Interviewer: The target is NAD kinase (nadK) from Syntrophomonas wolfei subsp. wolfei.

Target sequence: MKIILVNNRFKENTEKKAQEIAGQLSALNVEVIIDNGLDEPYAGTVDFIMVLGGDGTMLRAARRYGQRAIPVLGVNMGTVGFLSNIEINELAEYLPLILREEYSLEARMMLEVAVFQQQSLLTRVFCLNELLLRSNSPRMLSFALEISGQKLEPYRGDGLIVSTTTGSTAYSLSAGGPIADPQLDAFIVTPVASHIINKRPLVVSPEREISLHLLEEREAIIGIDGQIKMDFGAENRVLIKRAPHPLLMVNLKAKPFFTSIDRSLQRQ

Starting antibody Fv: VH: QVQLVESGGGVVQPGRSLRLSCTASGFTFSSFNVHWVRQAPGKGLEWVAAITYEGSNTYYAESVKGRFTISRDNSKNILFLQMDSLRLEDTAVYYCAKDRIYYNHVFYGMDVWGQGTLVTFSS VL: DIQMTQSPSSVSASVGDRVTITCRASQGILSWLNWYQQKPGKAPKLLIYAAKYRQSGVPSRFSGSGSGSDFTLTISSLQPEDFATYYCQQENNRPLTFGGGTKVEHK

Computed backbone of the complex, before any changes:
Amino acid sequence: MKIILVNNRFKENTEKKAQEIAGQLSALNVEVIIDNGLDEPYAGTVDFIMVLGGDGTMLRAARRYGQRAIPVLGVNMGTVGFLSNIEINELAEYLPLILREEYSLEARMMLEVAVFQQQSLLTRVFCLNELLLRSNSPRMLSFALEISGQKLEPYRGDGLIVSTTTGSTAYSLSAGGPIADPQLDAFIVTPVASHIINKRPLVVSPEREISLHLLEEREAIIGIDGQIKMDFGAENRVLIKRAPHPLLMVNLKAKPFFTSIDRSLQRQ
Amino acid sequence: QVQLVESGGGVVQPGRSLRLSCTASGFTFSSFNVHWVRQAPGKGLEWVAAITYEGSNTYYAESVKGRFTISRDNSKNILFLQMDSLRLEDTAVYYCAKDRIYYNHVFYGMDVWGQGTLVTFSS
Amino acid sequence: DIQMTQSPSSVSASVGDRVTITCRASQGILSWLNWYQQKPGKAPKLLIYAAKYRQSGVPSRFSGSGSGSDFTLTISSLQPEDFATYYCQQENNRPLTFGGGTKVEHK
Repeated sequence: MKIILVNNRFKENTEKKAQEIAGQLSALNVEVIIDNGLDEPYAGTVDFIMVLGGDGTMLRAARRYGQRAIPVLGVNMGTVGFLSNIEINELAEYLPLILREEYSLEARMMLEVAVFQQQSLLTRVFCLNELLLRSNSPRMLSFALEISGQKLEPYRGDGLIVSTTTGSTAYSLSAGGPIADPQLDAFIVTPVASHIINKRPLVVSPEREISLHLLEEREAIIGIDGQIKMDFGAENRVLIKRAPHPLLMVNLKAKPFFTSIDRSLQRQ
Repeated sequence: QVQLVESGGGVVQPGRSLRLSCTASGFTFSSFNVHWVRQAPGKGLEWVAAITYEGSNTYYAESVKGRFTISRDNSKNILFLQMDSLRLEDTAVYYCAKDRIYYNHVFYGMDVWGQGTLVTFSS
Repeated sequence: DIQMTQSPSSVSASVGDRVTITCRASQGILSWLNWYQQKPGKAPKLLIYAAKYRQSGVPSRFSGSGSGSDFTLTISSLQPEDFATYYCQQENNRPLTFGGGTKVEHK
């Protein structure tokens, strides 16, 4: 059995704990690859991914490995979030179940984001929470939104968020979007400080294709999961659709989403 | 420089066929939707047809549907309009025009136009 | 098909005049309306897209407004080069349709 152990290299406690866990797994004849973010994603075949840390570390793991259909377990290291399943002090209890593959999986929709400059593809990325388009100056953006070839009234404001249901508790929520059950597949399209009074958040079928472009020259930024930033201007377009594969999140311990909402949001 | 040049207009007899061409230069032709628009002498503009950048979808005004066929050759940067069963009301200057937004299956304005080619009839 | 009705069909104006041209759609088209300028013997030129945004190189004396079904093109101070015919065109629905045109001519 081969496992990737994902941690955040900038937290000393996390790095030491990752090496301790890797030693415990090696003693059980489990091959362990540590991904602390410094190197390229491991390209070889693996059976399981274990994420040590909070939601941010899970977002990085999802972007790196989410399209490979590998089970991913979130292990909380102290900060309560939405994407961990067990606590670090419970790992020894659940380790036999992990090794026997006795767990369930919850599919979480991801976004596929393609950014163009004129006619050239600049990048294609996958994300778990959201794409953010926002102004990078004091001036508002004016932009066009298409949903499966349907042109909406132009937007004017600070920007727009296109999120998954998993991302509904992240930036989309702060911009006035709904909390969505992460078991649903959908896009949530949330305006940011819109000056158009009838622009409400939209919940959109995951089968739709979404595109964005600016209607006038402005400095803007595309943000991905709050962790990747790219310049965006009048020569750019972005195309968004459901990623080919969902993130496969491991459930070992029941973690009721609705009863934990207030606690998880308050710690942000 | 971005340029569109139409050709193939001329004098024809009613019921005959004519093929118009539009040669594009100065931009990546295969990235943009393209249109045909016509203007009868002394009259206004009438949209005729459009084709998507990859050629997969075509659209026609009702007045020409079934008689005209829009096509494109992206390897040669040429847009075509095959006009069959021509009628006197098809008398016009025919313009080709480039859509403003690349890699799109909807239309966002026609920002570059050719100078047009005239189609007329002999008795 | 969406019918586009322009008014007036012509206007006589002098250099320096404010000229207003209106365009009405037979059904709602949101803000998906363009304005074109055409001089005699020339191809049309895109002036305004999405109801109010000027195409690159278009002077600031040209402005567009409106949404839904009623749209306006305004030339704030007419210049000699502005004597031309102006067309609105909707692109909310296929087929694309033009207005009948408004000829702006020297008084």

Designer: All structures and binding changes here are computed predictions, unconfirmed by measurement.

Interviewer: Numbering each chain sequentially, with H: for heavy, L: for light and no prefix for the target, the first step is H:Y102L+L:E91S. H:Tyr102 lies against Phe116, Gln118, Gln119 and Arg237 and hydrogen-bonds to target backbone, while L:Glu91 forms a salt bridge with Lys151. Is this predicted to improve on the start?

Designer: No, it is a large step backward, with no reliable pose. Losing the aromatic ring, the charge pair or both could be responsible. The start remains the parent.

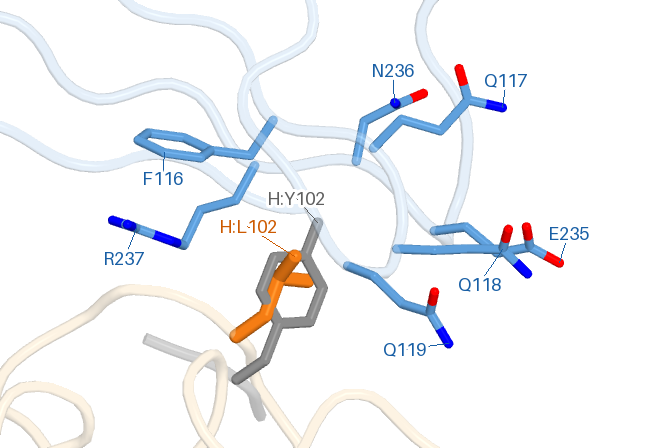
H:Y102L near Phe116, Gln118 and Arg237, with the old side chain gray, the new one orange and target residues blue. These views use one predicted model apiece and draw its polar contacts as dashes; a bond that most other predictions lack is treated as absent in the text.

Interviewer: L:W32Q+L:E91S pairs that same Lys151-facing swap with replacement of a tryptophan resting on Lys151, Leu152 and Pro154. Does it bring stronger predicted binding?

Designer: No, modelled binding weakens sharply, and the antibody's placement is uncertain. Glutamine probably cannot replace the broad indole surface, but the missing acid confounds that reading.

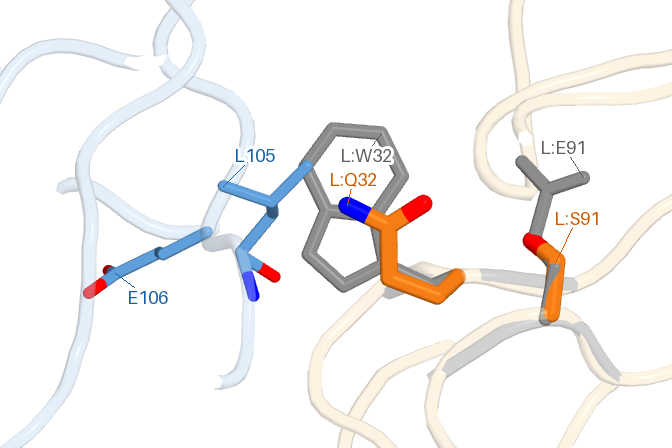
L:W32Q+L:E91S, with the old binder laid onto the new pose near Leu105 and Glu106.

Interviewer: L:Y53F+L:E91D shortens the acid facing Lys151 and alters a tyrosine that touches Leu215 and Glu216 and hydrogen-bonds to Ser142. Would predicted binding suffer?

Designer: No, it is expected to improve, and this becomes the parent. L:Phe53 keeps the packing without the hydrogen bond, and L:Asp91 keeps the salt bridge. The hydroxyl seems dispensable, though neither swap can claim the gain alone.

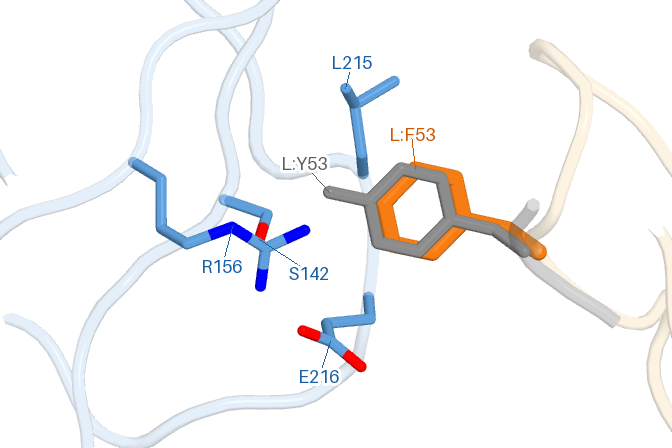
L:Y53F beside Ser142, Leu215 and Glu216.

Interviewer: H:V106Q replaces a CDR-H3 valine nestled against Glu146, Gly149 and Lys151. Is it a predicted improvement on the parent?

Designer: No, a step backward. Glutamine keeps those neighbours and adds a hydrogen bond to the Gly149 backbone, but H:Ser31 and H:Phe32 lose their packing against Gln119, and H:Tyr102 leaves Phe116. Accommodating the longer side chain may shift the heavy chain.

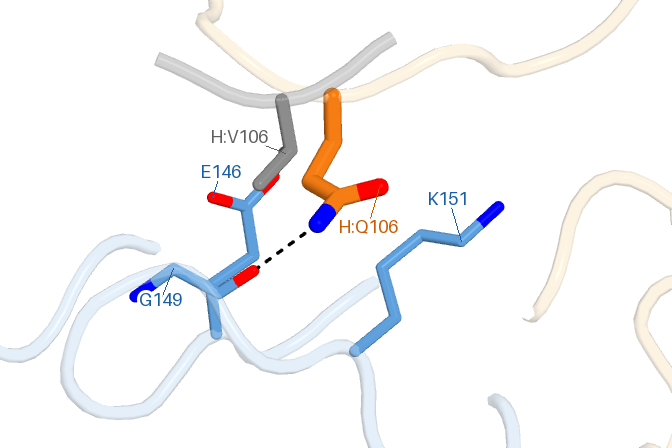
H:V106Q beside Glu146, Gly149 and Lys151.

Interviewer: L:D91N turns the CDR-L3 aspartate paired with Lys151 into an amide. Does stronger modelled binding result?

Designer: No, predicted binding weakens greatly, and no dependable pose emerges. Asparagine is nearly the same size but neutral, which suggests that the negative charge is what matters.

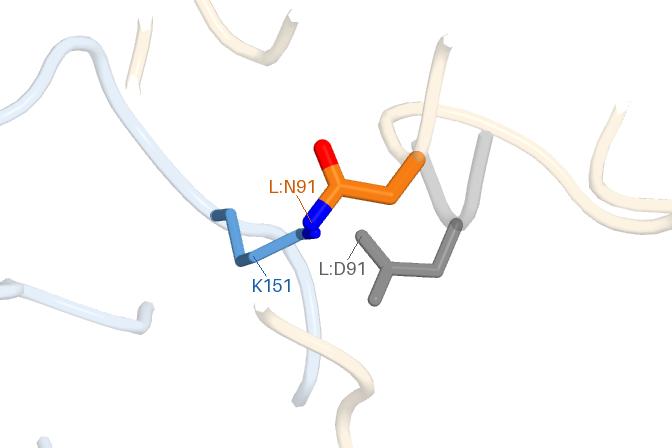
L:D91N with Lys151.

Interviewer: L:S31T adds a methyl group to a CDR-L1 serine that touches Pro154 and hydrogen-bonds to Glu153 through both backbone and side chain. Would binding suffer?

Designer: Yes, it is predicted to suffer badly. Branching close to the backbone might crowd this spot, but without a trustworthy pose the contacts cannot settle that.

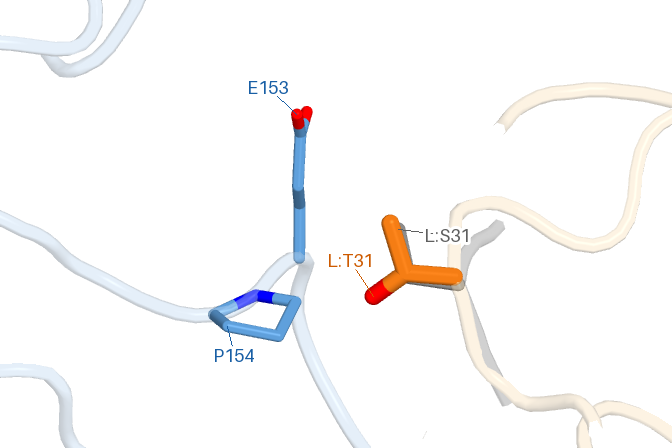
L:S31T with Glu153 and Pro154.

Interviewer: H:V106A trims the valine lying against Glu146, Gly149 and Lys151. Is that predicted to be an improvement?

Designer: Yes, a large one, and it becomes the parent. Alanine still touches Glu146 and Lys151, and the neighbouring H:His105 backbone gains a hydrogen bond to Glu146. A smaller side chain probably lets the loop settle closer, which also fits glutamine's poorer showing.

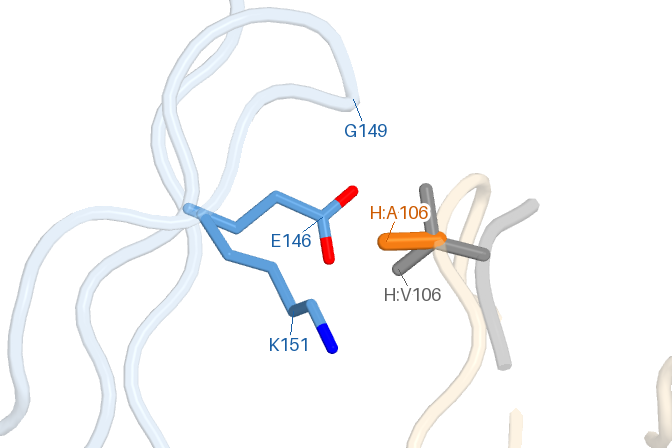
H:V106A beside Glu146, Gly149 and Lys151.

Interviewer: H:N104Q lengthens an asparagine that rests on Glu146 and hydrogen-bonds to it. Does binding strengthen?

Designer: No, predicted binding roughly matches the parent, which stays. Glutamine bonds to Ser211 instead. Elsewhere, L:Trp32 loses contact with Ala144, while L:Lys52 no longer sits near the like-charged Arg156. These changes may cancel out.

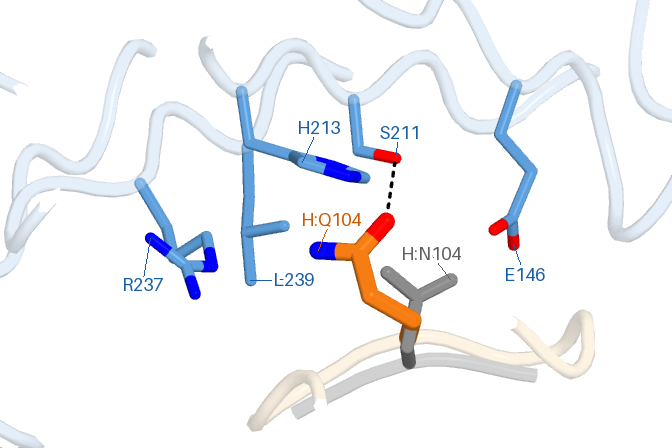
H:N104Q near Glu146, Ser211 and His213.

Interviewer: H:I101S+H:N104D replaces an isoleucine lying against His213 and Arg237, along with that asparagine at Glu146. Would binding suffer?

Designer: Yes, severely, according to the prediction. H:Ser101 makes no lasting target contact, and H:Asp104 puts a negative charge beside Glu146. Lost packing and repulsion are both plausible causes, and new hydrogen bonds around Gln119 apparently fail to compensate.

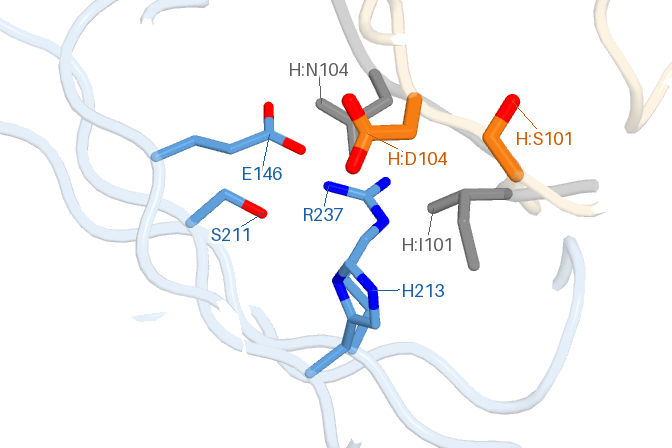
H:I101S+H:N104D near Glu146, His213 and Arg237.

Interviewer: L:W32V replaces the tryptophan that now spans Ala144, Lys151, Leu152, Pro154 and Leu215 and hydrogen-bonds to the Leu152 backbone. Is it predicted to beat the parent?

Designer: No, it falls far behind, with no convincing pose. Hydrophobicity alone seems insufficient, since valine has neither the indole's reach nor its hydrogen-bond donor.

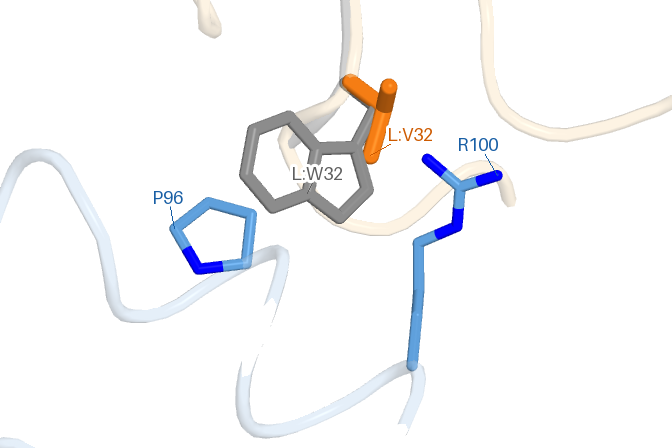
L:W32V, with the old binder laid onto the new pose near Pro96 and Arg100.

Interviewer: H:N104S+L:L30K changes the asparagine bonded to Glu146 and a leucine touching Leu152 and Glu153. Does it bring stronger binding?

Designer: Yes, stronger binding is predicted, making this the parent. H:Ser104 keeps the Glu146 hydrogen bond, L:Lys30 keeps the leucine's contacts, and the H:Tyr103 backbone picks up a bond to Arg237. Serine may fit more easily, and lysine may suit the acidic Glu153, although no salt bridge appears. Their contributions cannot be separated.

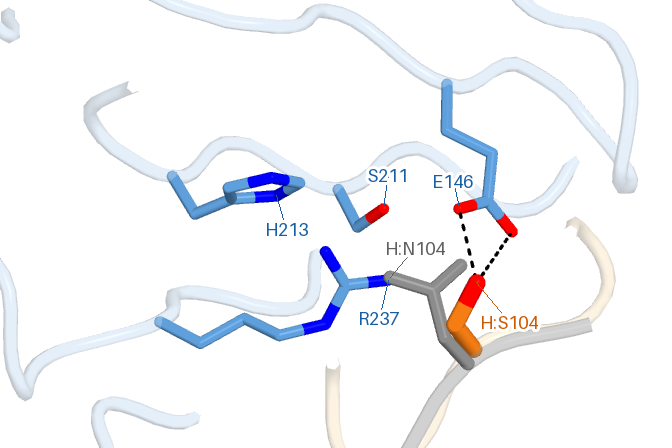
H:N104S near Glu146, His213 and Arg237.

Interviewer: H:Y102N+H:A106H replaces the tyrosine set among Phe116, Gln118, Gln119 and Arg237, plus the alanine now touching Glu146, Gly149 and Lys151. Would binding suffer?

Designer: Yes, computed binding suffers greatly. H:Asn102 reaches only Gln118, and H:His106 only Lys151. Losing the ring probably removes an anchor, while histidine may be too bulky for its site.

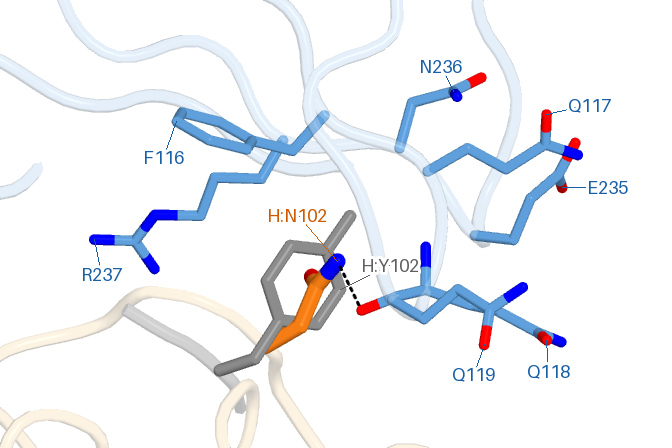
H:Y102N near Phe116, Gln118 and Arg237.

Interviewer: H:S104K+H:Y108T changes residues that both hydrogen-bond to Glu146, with the tyrosine also leaning on Lys151 and His213. Is an improvement predicted?

Designer: No, a large step backward. H:Lys104 touches Glu146 but bonds to Ser211 and His213, and H:Thr108 only grazes Glu146 and Lys151. H:Tyr102 and H:Tyr103 also lose their hydrogen bonds to Arg237. Either swap could be unseating the loop.

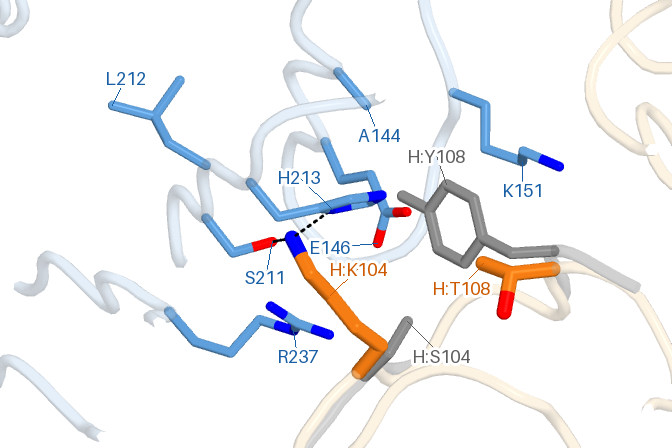
H:S104K+H:Y108T near Glu146, Lys151, Ser211 and His213.

Interviewer: L:S31N+L:R94T replaces the serine at Glu153 and Pro154, and an arginine bonded to the Gly149 backbone. Does binding strengthen?

Designer: No, predicted binding is about level, so the parent stays. L:Asn31 touches Pro154 without the Glu153 bonds, L:Thr94 has no stable contact, and L:Ala50 now meets Leu215. The lost bonds seem expendable in this combination, leaving threonine's poor result at L:31 unexplained.

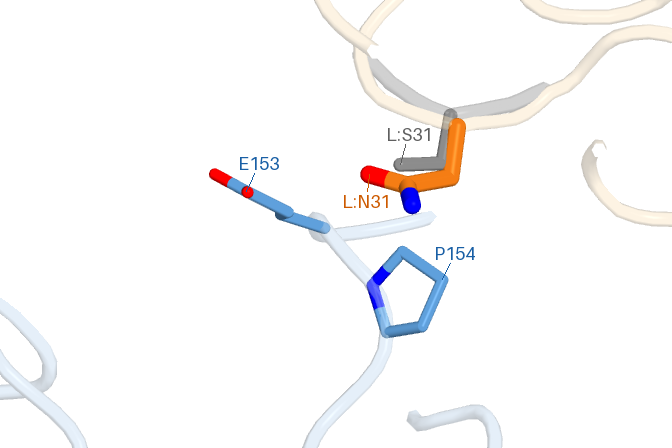
L:S31N beside Glu153 and Pro154.

Interviewer: Which design ranks highest overall?

Designer: The one carrying H:N104S+H:V106A+L:L30K+L:Y53F+L:E91D. It is predicted to bind far better than the start, with a confidently modelled interface.

Its sequence: VH: QVQLVESGGGVVQPGRSLRLSCTASGFTFSSFNVHWVRQAPGKGLEWVAAITYEGSNTYYAESVKGRFTISRDNSKNILFLQMDSLRLEDTAVYYCAKDRIYYSHAFYGMDVWGQGTLVTFSS VL: DIQMTQSPSSVSASVGDRVTITCRASQGIKSWLNWYQQKPGKAPKLLIYAAKFRQSGVPSRFSGSGSGSDFTLTISSLQPEDFATYYCQQDNNRPLTFGGGTKVEHK

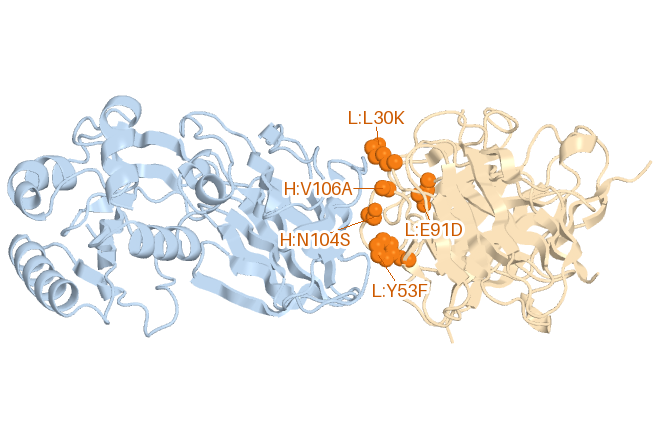
The whole final complex, with the target pale blue, the binder pale orange and side chains that differ from the start as orange spheres.

Interviewer: What does this target want from a binder?

Designer: The predictions favor an acid at L:91 to pair with Lys151, tryptophan at L:32 to cover the surface around Leu152, and a small residue, alanine, at H:106. They also favor a neutral hydrogen-bonding side chain at H:104, beside Glu146.

On the evidence of paired swaps only, they favor keeping H:Ile101 against His213 and Arg237, H:Tyr102 between Phe116 and Arg237, and H:Tyr108 at Glu146 and Lys151. Phenylalanine at L:53 and lysine at L:30 fit well, with the same caveat.

They argue against neutralizing L:91, shrinking the aromatic anchors, adding bulk at H:106 or placing threonine at L:31, and, less certainly, against either charge at H:104.